Our target is a co-chaperone DjlA N-terminal domain-containing protein from Gammaproteobacteria.

Here is its sequence: MLTKISSFFQNLADDLTDNNTKKNSDEVTIELACAVLLCEVMRADGHFDQQEQAKLAVLLVEQFHLNEEEVKQIIDQALIQSEQATDFYRYTSKINKHFSIEQRISIVKQLWNMAYADGELASIEEHVIRKIGDLLQLRHAEYIQTKPRK

And here is the minibinder we start from: SLYRTIRSAVAFGFFMFKQENPDKSPDELKLELIKELLNMLDKIKDHYSKEELEKIRKYWEEELENVKKRIAQ

The two are predicted to dock like this:
Amino acid sequence: MLTKISSFFQNLADDLTDNNTKKNSDEVTIELACAVLLCEVMRADGHFDQQEQAKLAVLLVEQFHLNEEEVKQIIDQALIQSEQATDFYRYTSKINKHFSIEQRISIVKQLWNMAYADGELASIEEHVIRKIGDLLQLRHAEYIQTKPRK
Amino acid sequence: SLYRTIRSAVAFGFFMFKQENPDKSPDELKLELIKELLNMLDKIKDHYSKEELEKIRKYWEEELENVKKRIAQ
Repeated sequence: MLTKISSFFQNLADDLTDNNTKKNSDEVTIELACAVLLCEVMRADGHFDQQEQAKLAVLLVEQFHLNEEEVKQIIDQALIQSEQATDFYRYTSKINKHFSIEQRISIVKQLWNMAYADGELASIEEHVIRKIGDLLQLRHAEYIQTKPRK
Repeated sequence: SLYRTIRSAVAFGFFMFKQENPDKSPDELKLELIKELLNMLDKIKDHYSKEELEKIRKYWEEELENVKKRIAQ
């Protein structure tokens, strides 16, 4: 495990010393990109009420270990971006450019683990996770790999 | 900014490695991430101002101590 965490930060160090990564103060953060995609998928049925926003907040806290202020800011910004955006290419492009296929698979694995935490998968949560897998450009075999074995 | 980029990287690292560390509490995983981040800061020191890196190092050293205190409870 330490080897994987060390490699993650070595890759970050390489990116931070590369001149191509410092161009834009408006750059979308990873947690914002994920929140915008989750907002859009959860709104796909035409409903995004307080209960769904609370579920999104719990997801962000648990997945990113954010404090309450950070989560509130990210959700508020994601709702604005989701309502204003007619093209989510900027957000999916950010995720797909900065994450390897293995990292994108790991993102979807984490979503499955969260969905099964209470012992049963709701059909809505499975639908959402499938849509996120599609947006992250997982091939069918790669998506199947993310499902829990049992 | 560099500060924001690093905060986002730590948040993402937690997301990525949580599944692979089911026996670790959130704070134990955060502790390992912060330790490796502090080692990384030495690797980029020639590419950023000393003042900027010292502010970032101070922030994460304080977070490291906060996490250690929570684990000890």

Every structure here is computed rather than measured, as is every verdict on whether a change strengthens binding, weakens it or leaves it alone.

## Trial 1: E36H

We begin in the binder's second helix with E36H, which scores above the starting design. Glutamate lies against the target's Ile5, Ser6 and Phe9 and hydrogen-bonds to Ser6. Histidine keeps those neighbours without the bond, and elsewhere binder Gln19 loses touch with target Gln110. A largely neutral ring may suit this greasy patch, at least in this design. E36H is carried forward into the parent, our name for the best design so far.

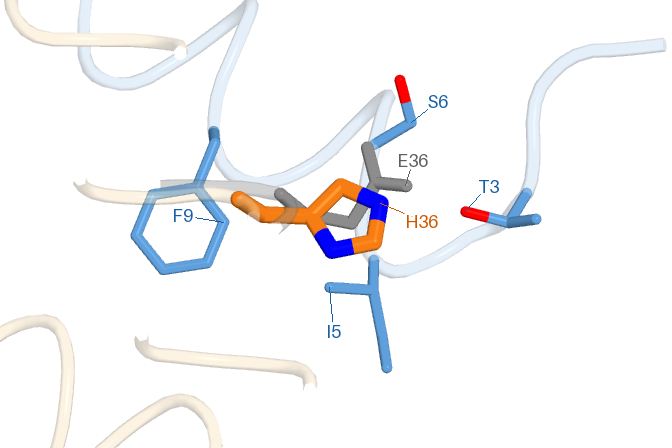
E36H is shown with the old side chain in gray, the new one in orange, and target residues including Ile5, Ser6 and Phe9 in blue. Dashes in these pictures mark polar contacts in a single prediction; the text follows the consensus of the predictions, so the two can differ.

## Trial 2: A11S

In the first helix, A11S gives a predicted loss. Alanine rests on the target's Phe64, and serine keeps that contact while also reaching target Glu31. But its hydroxyl makes no hydrogen bond to the target, so we may be burying a polar group without compensation. Alanine stays.

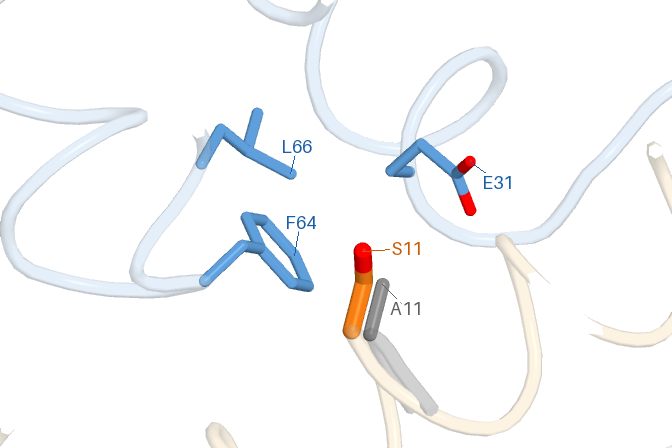
A11S appears beside target Glu31, Phe64 and Leu66.

## Trial 3: S8Y

One turn back, S8Y scores far below the parent. Serine fits against the target's Thr29 and hydrogen-bonds to its Glu31. With tyrosine, the calculation cannot place the binder reliably, so there are no new contacts to read. The ring is probably too big for the space.

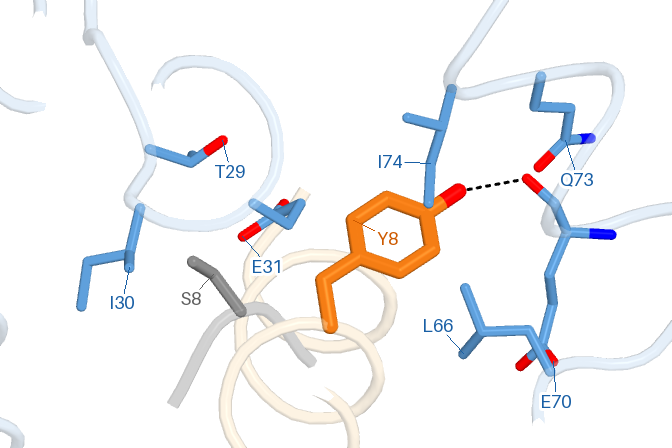
S8Y is drawn with target residues including Thr29, Ile30 and Glu31.

## Trial 4: R7Y

Next door, R7Y is strongly disfavored by the calculation. Arginine lies against the target's Glu70, positive beside negative, whereas the tyrosine variant has no trustworthy bound structure. Removing the charge next to an acidic partner is a plausible cause.

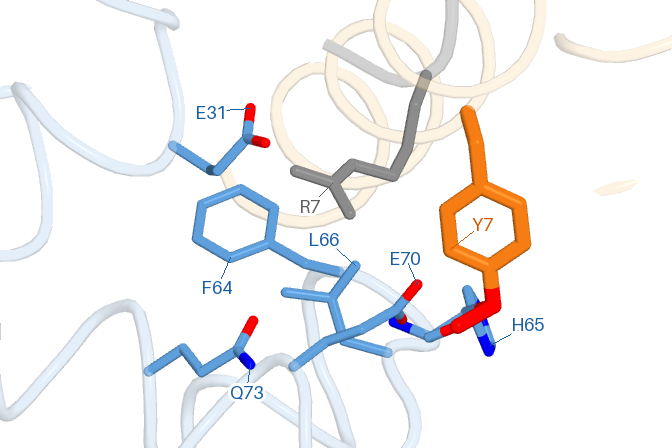
R7Y is seen among target residues including His65, Leu66 and Glu70.

## Trial 5: R4M and K30A

Now we pair R4M in the first helix with K30A in the second, and get a large predicted loss. Binder Arg4 only grazes target Thr29, while binder Lys30 leans on target His65 and hydrogen-bonds to its backbone. With both positive side chains gone, the binder's placement becomes uncertain. We cannot tell which replacement is responsible, and neither is kept.

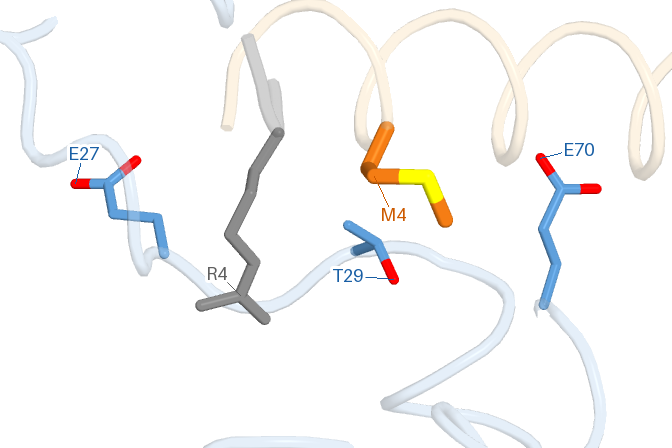
R4M is shown near target Glu27, Thr29 and Glu70.

## Trial 6: F12Q

F12Q, in the first helix, brings a predicted gain. Phenylalanine sits among the target's Phe8, Ile30, His98 and Phe99. Glutamine keeps all of these but His98, and binder Ala9 now reaches target Phe8. You might expect an aromatic ring to be ideal in such company. Perhaps the slimmer, more flexible side chain lets the helix settle closer, though the contacts do not establish that. F12Q joins E36H in the parent.

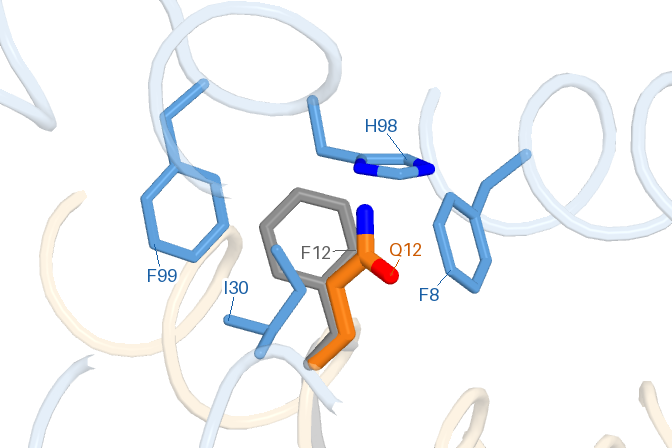
F12Q is surrounded by target Phe8, Ile30, His98 and Phe99.

## Trial 7: S8N

The calculation strongly disfavors S8N. Asparagine could in principle take over serine's hydrogen bond to target Glu31, next to Thr29, yet no dependable complex emerges. Taken with the tyrosine result, this suggests that being able to donate a hydrogen bond is not enough, and that size and geometry matter.

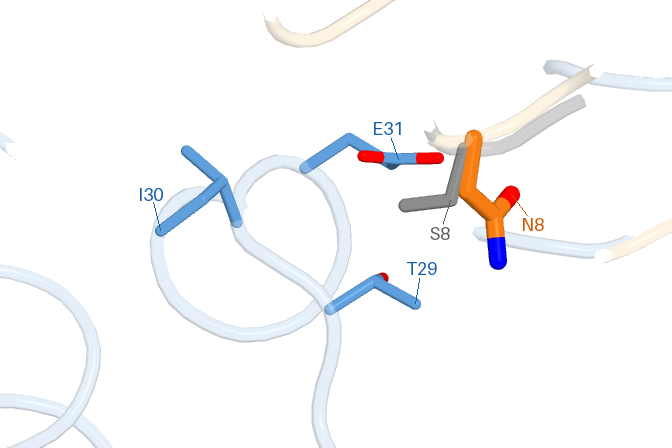
S8N appears with target Thr29, Ile30 and Glu31.

## Trial 8: L33Q and K43E

Together, the second-helix replacements L33Q and K43E score far below the parent. Leucine makes hydrophobic contact with the target's Ile5 and Phe9, and lysine hydrogen-bonds to its Gln10. The variant finds no convincing position on the target. One replacement makes a greasy contact polar and the other reverses a charge, so either or both could do the damage.

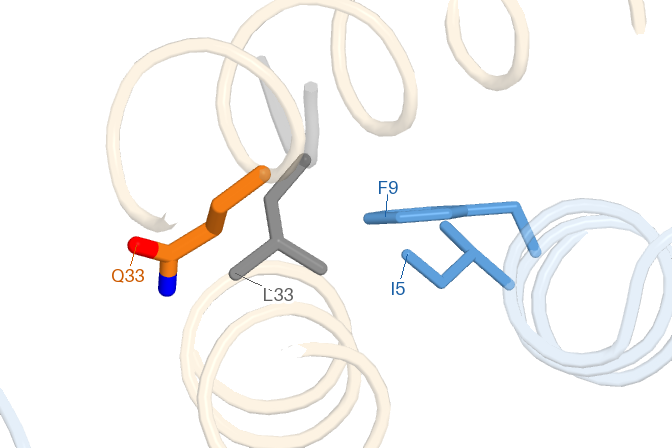
L33Q is shown by target Ile5 and Phe9, with the variant laid onto the parent's pose.

## Trial 9: K18G

At the end of the first helix, K18G produces a large predicted loss. Lysine lies along the target's Gln63 and hydrogen-bonds to it, while glycine makes no lasting contact with the target. Glycine also tends to loosen helices, which may add to the cost of losing the side chain.

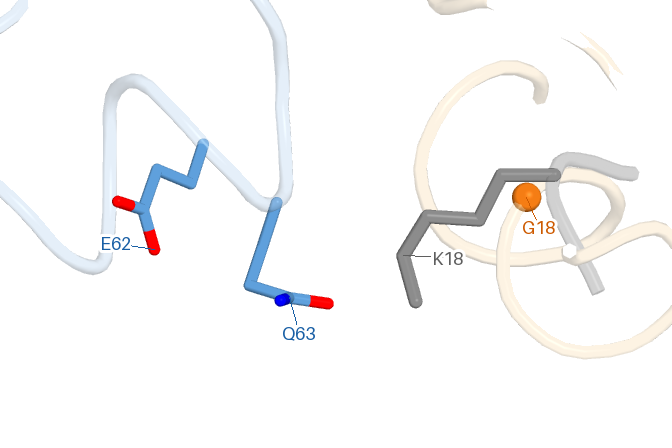
K18G is drawn next to target Glu62 and Gln63.

## Trial 10: S8T and A9L

The neighbouring replacements S8T and A9L are heavily disfavored. In the parent, binder Ser8 meets target Thr29 and Glu31, and binder Ala9 tucks against target Phe8 and Leu12. Threonine retains a hydroxyl and leucine remains hydrophobic, but the variant cannot be placed with any certainty. Both add bulk, so crowding is a reasonable guess, though we cannot assign it to either one.

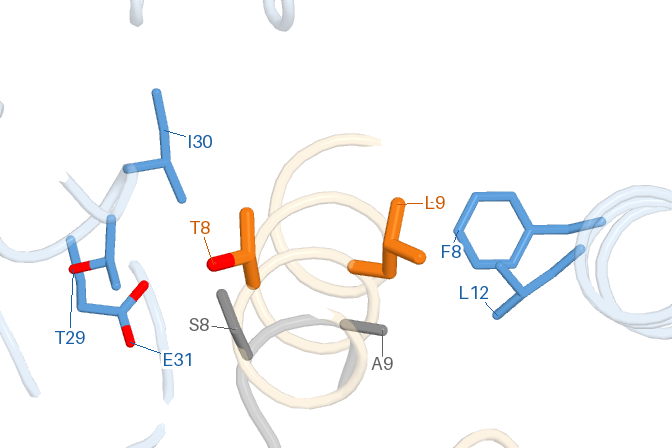
S8T and A9L are shown with target Phe8, Leu12, Thr29, Ile30 and Glu31.

## Trial 11: R4K

Near the start of the first helix, R4K scores about level with the parent. Here arginine touches the target's Glu27 and hydrogen-bonds to its backbone, whereas lysine only brushes that residue. The bond seems dispensable, at least when the positive charge remains. With nothing gained, we keep arginine.

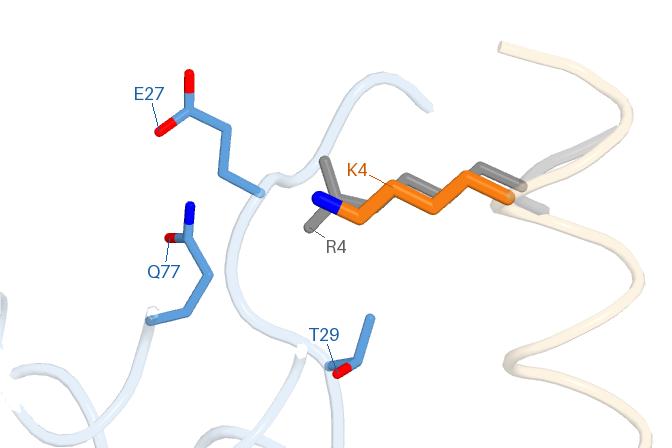
R4K appears near target Glu27, Thr29 and Gln77.

## Trial 12: K30Y and M40V

Back in the second helix, K30Y with M40V is favored by the calculation. Tyrosine rests against the target's His65, replacing lysine's hydrogen bond to that residue's backbone. Valine keeps methionine's contacts with target Phe9 and Ala13 but no longer reaches Leu12 or Leu16.

The effects spread. Binder Arg7 now bonds to the backbone of target His65, and binder Glu32 and Lys43 pick up target Ile5 and Ala13, respectively. Meanwhile binder Ala9 and Phe15 part from target Phe8 and Gln103, and binder Lys18 loses its bond to target Gln63. This looks like a resettling of both helices, for which neither replacement can take sole credit. Both enter the parent.

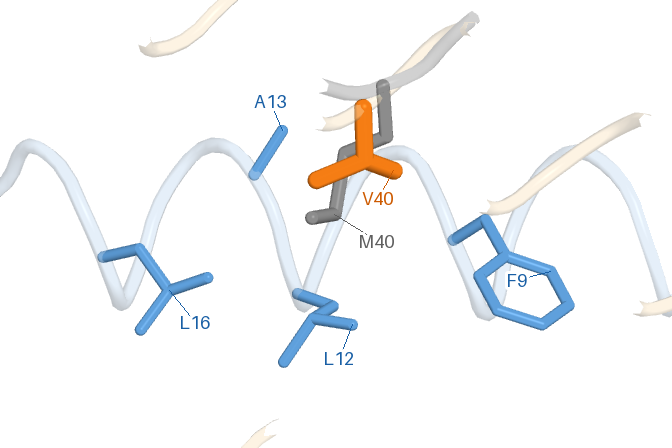
M40V is seen with target Phe9, Leu12, Ala13 and Leu16.

## Trial 13: A11S

We return to A11S on this parent, and the predicted result is essentially a tie. Serine sits on the target's Phe64 as alanine does, and now also hydrogen-bonds to its backbone. Elsewhere, binder Asp27 loses its bond to target His65. Having a partner for the hydroxyl may explain why a replacement disfavored earlier is tolerated here. It is not carried forward.

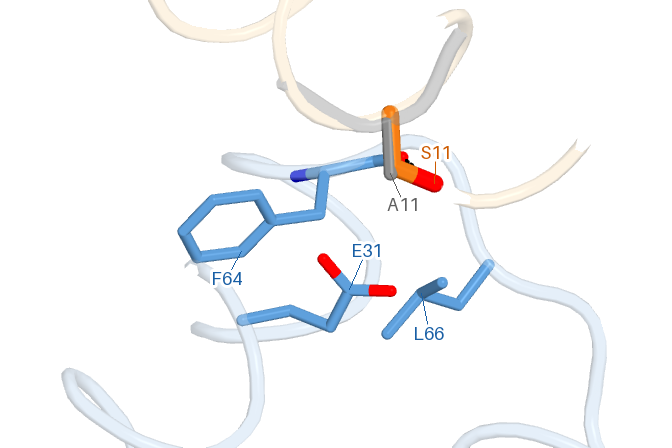
A11S is drawn with target Glu31, Phe64 and Leu66.

## Trial 14: F17L

A large predicted loss follows from F17L, late in the first helix. Phenylalanine spans the target's Lys4, Ile5 and Phe8, while leucine reaches only Ile5. Although binder Ala9 regains target Phe8, binder Ser8, Phe15 and Met16 lose their respective contacts with target Thr29, Ile107 and Phe99. The broad ring seems to help seat the whole helix in a way that a smaller hydrophobic group cannot.

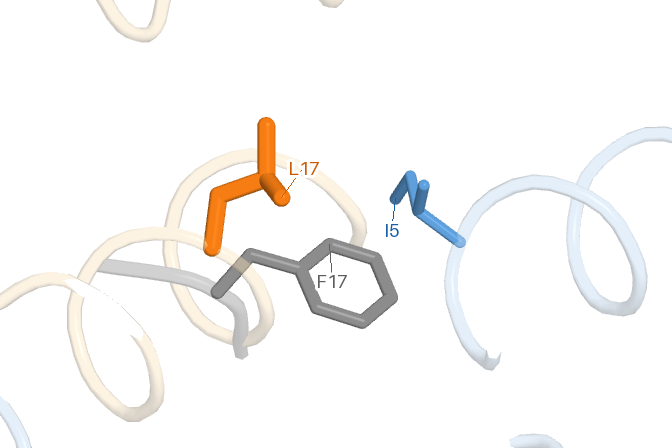
F17L is shown by target Ile5, with the old binder laid onto the new pose.

## Trial 15: R7N

R7N scores far below the parent. By now this first-helix arginine forms both a salt bridge with the target's Glu70 and a hydrogen bond to the backbone of its His65. Asparagine is short and neutral, and leaves us without a reliable complex. As with tyrosine, the likely lesson is that this site needs both reach and positive charge.

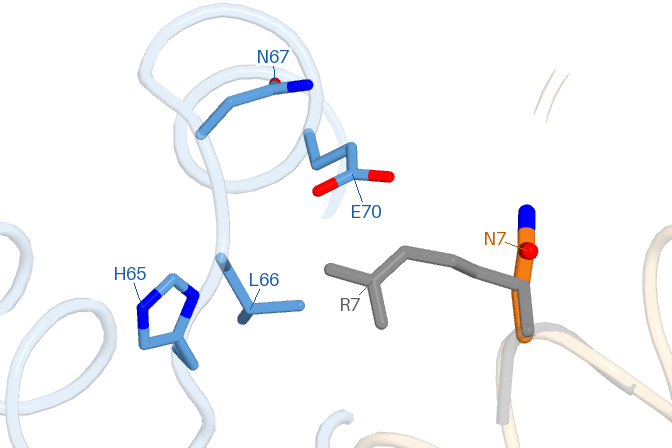
R7N appears with target His65, Leu66, Asn67 and Glu70, the variant laid onto the parent's pose.

## Trial 16: H36E and V67A

Combining the reversal H36E with V67A, in the third helix, leaves the prediction about unchanged. Glutamate keeps histidine's contacts with target Ile5, Ser6 and Phe9 and restores the bond to Ser6, while binder Glu32 slips off target Ile5. Binder position 67 has no consistent target contact as either residue. Histidine's earlier advantage may depend on its surroundings, or V67A may offset its removal. The parent stands.

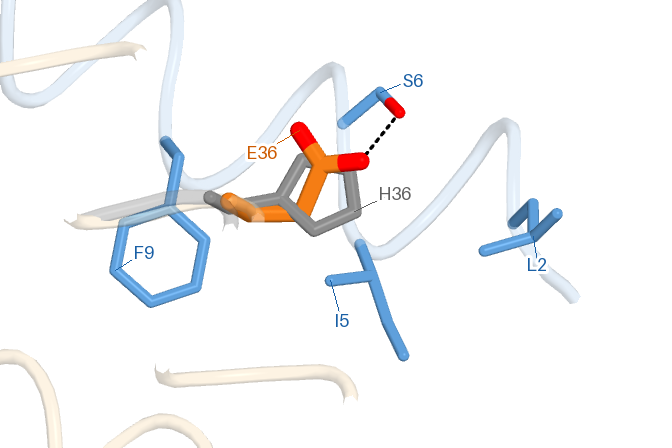
H36E is shown with target Leu2, Ile5, Ser6 and Phe9.

## Trial 17: H36F

H36F is neither favored nor disfavored by the calculation. Phenylalanine covers the target's Ile5, Ser6 and Phe9, as histidine does, and extends to its Leu2. Binder Asn21 gains contact with target Met1, while binder Glu32 loses target Ile5. A greasier ring apparently buys nothing overall, so histidine remains.

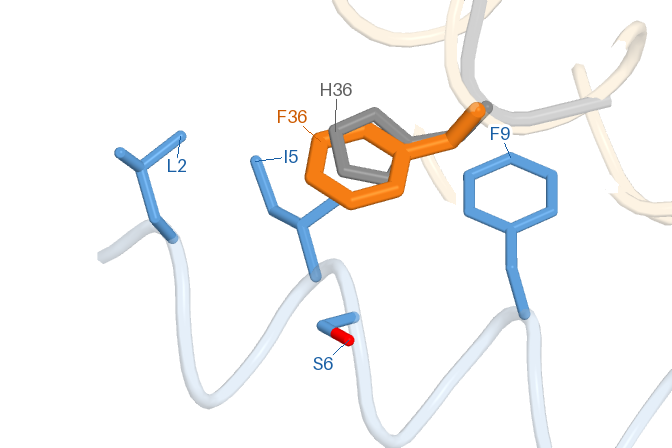
H36F is seen against target Leu2, Ile5, Ser6 and Phe9.

## What this target wants

The best design overall carries F12Q, K30Y, E36H and M40V. It scores far above the start, and its interface is predicted with confidence.

Here is its sequence: SLYRTIRSAVAQGFFMFKQENPDKSPDELYLELIKHLLNVLDKIKDHYSKEELEKIRKYWEEELENVKKRIAQ

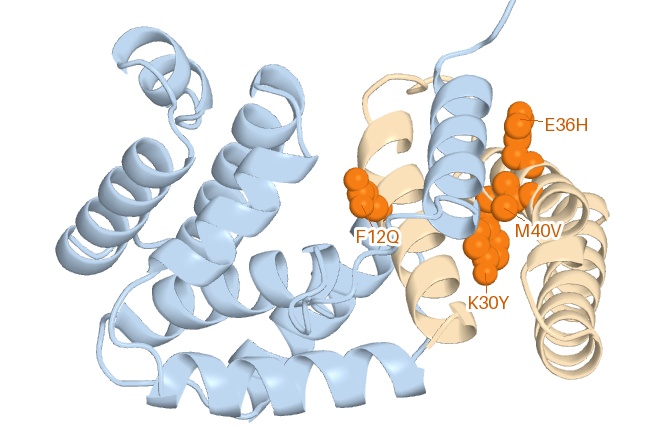
The whole final complex is shown with the target in pale blue, the binder in pale orange, and side chains that differ from the start as orange spheres.

So what do the predictions favor? On the binder's first helix, they favor a long, positive Arg7 facing target Glu70, a small Ser8 bonding to target Glu31, and an aromatic Phe17 across target Lys4, Ile5 and Phe8. They prefer glutamine to phenylalanine at position 12 and lysine to glycine at 18, while at 11 serine at best matches alanine. Binder Phe14 and Phe15 cover target Gln63 and Phe64 in the model, though no trial tests them.

On the second helix, the modelled interface runs through the mostly hydrophobic Leu33, His36, Leu37, Val40 and Ile44, which follow the target's helix from Ile5 to Thr17. Binder position 36 appears tolerant, and Tyr30 and Val40 are favored as a pair.

The predictions argue against enlarging binder Ser8, neutralizing Arg7, shrinking Phe17 or stripping Lys18 to glycine. They also disfavor the pairs R4M with K30A, L33Q with K43E, and S8T with A9L. What they seem to favor is a close fit, with small residues where space is tight, broad ones over hydrophobic surface, and a positive charge within reach of the target's Glu70.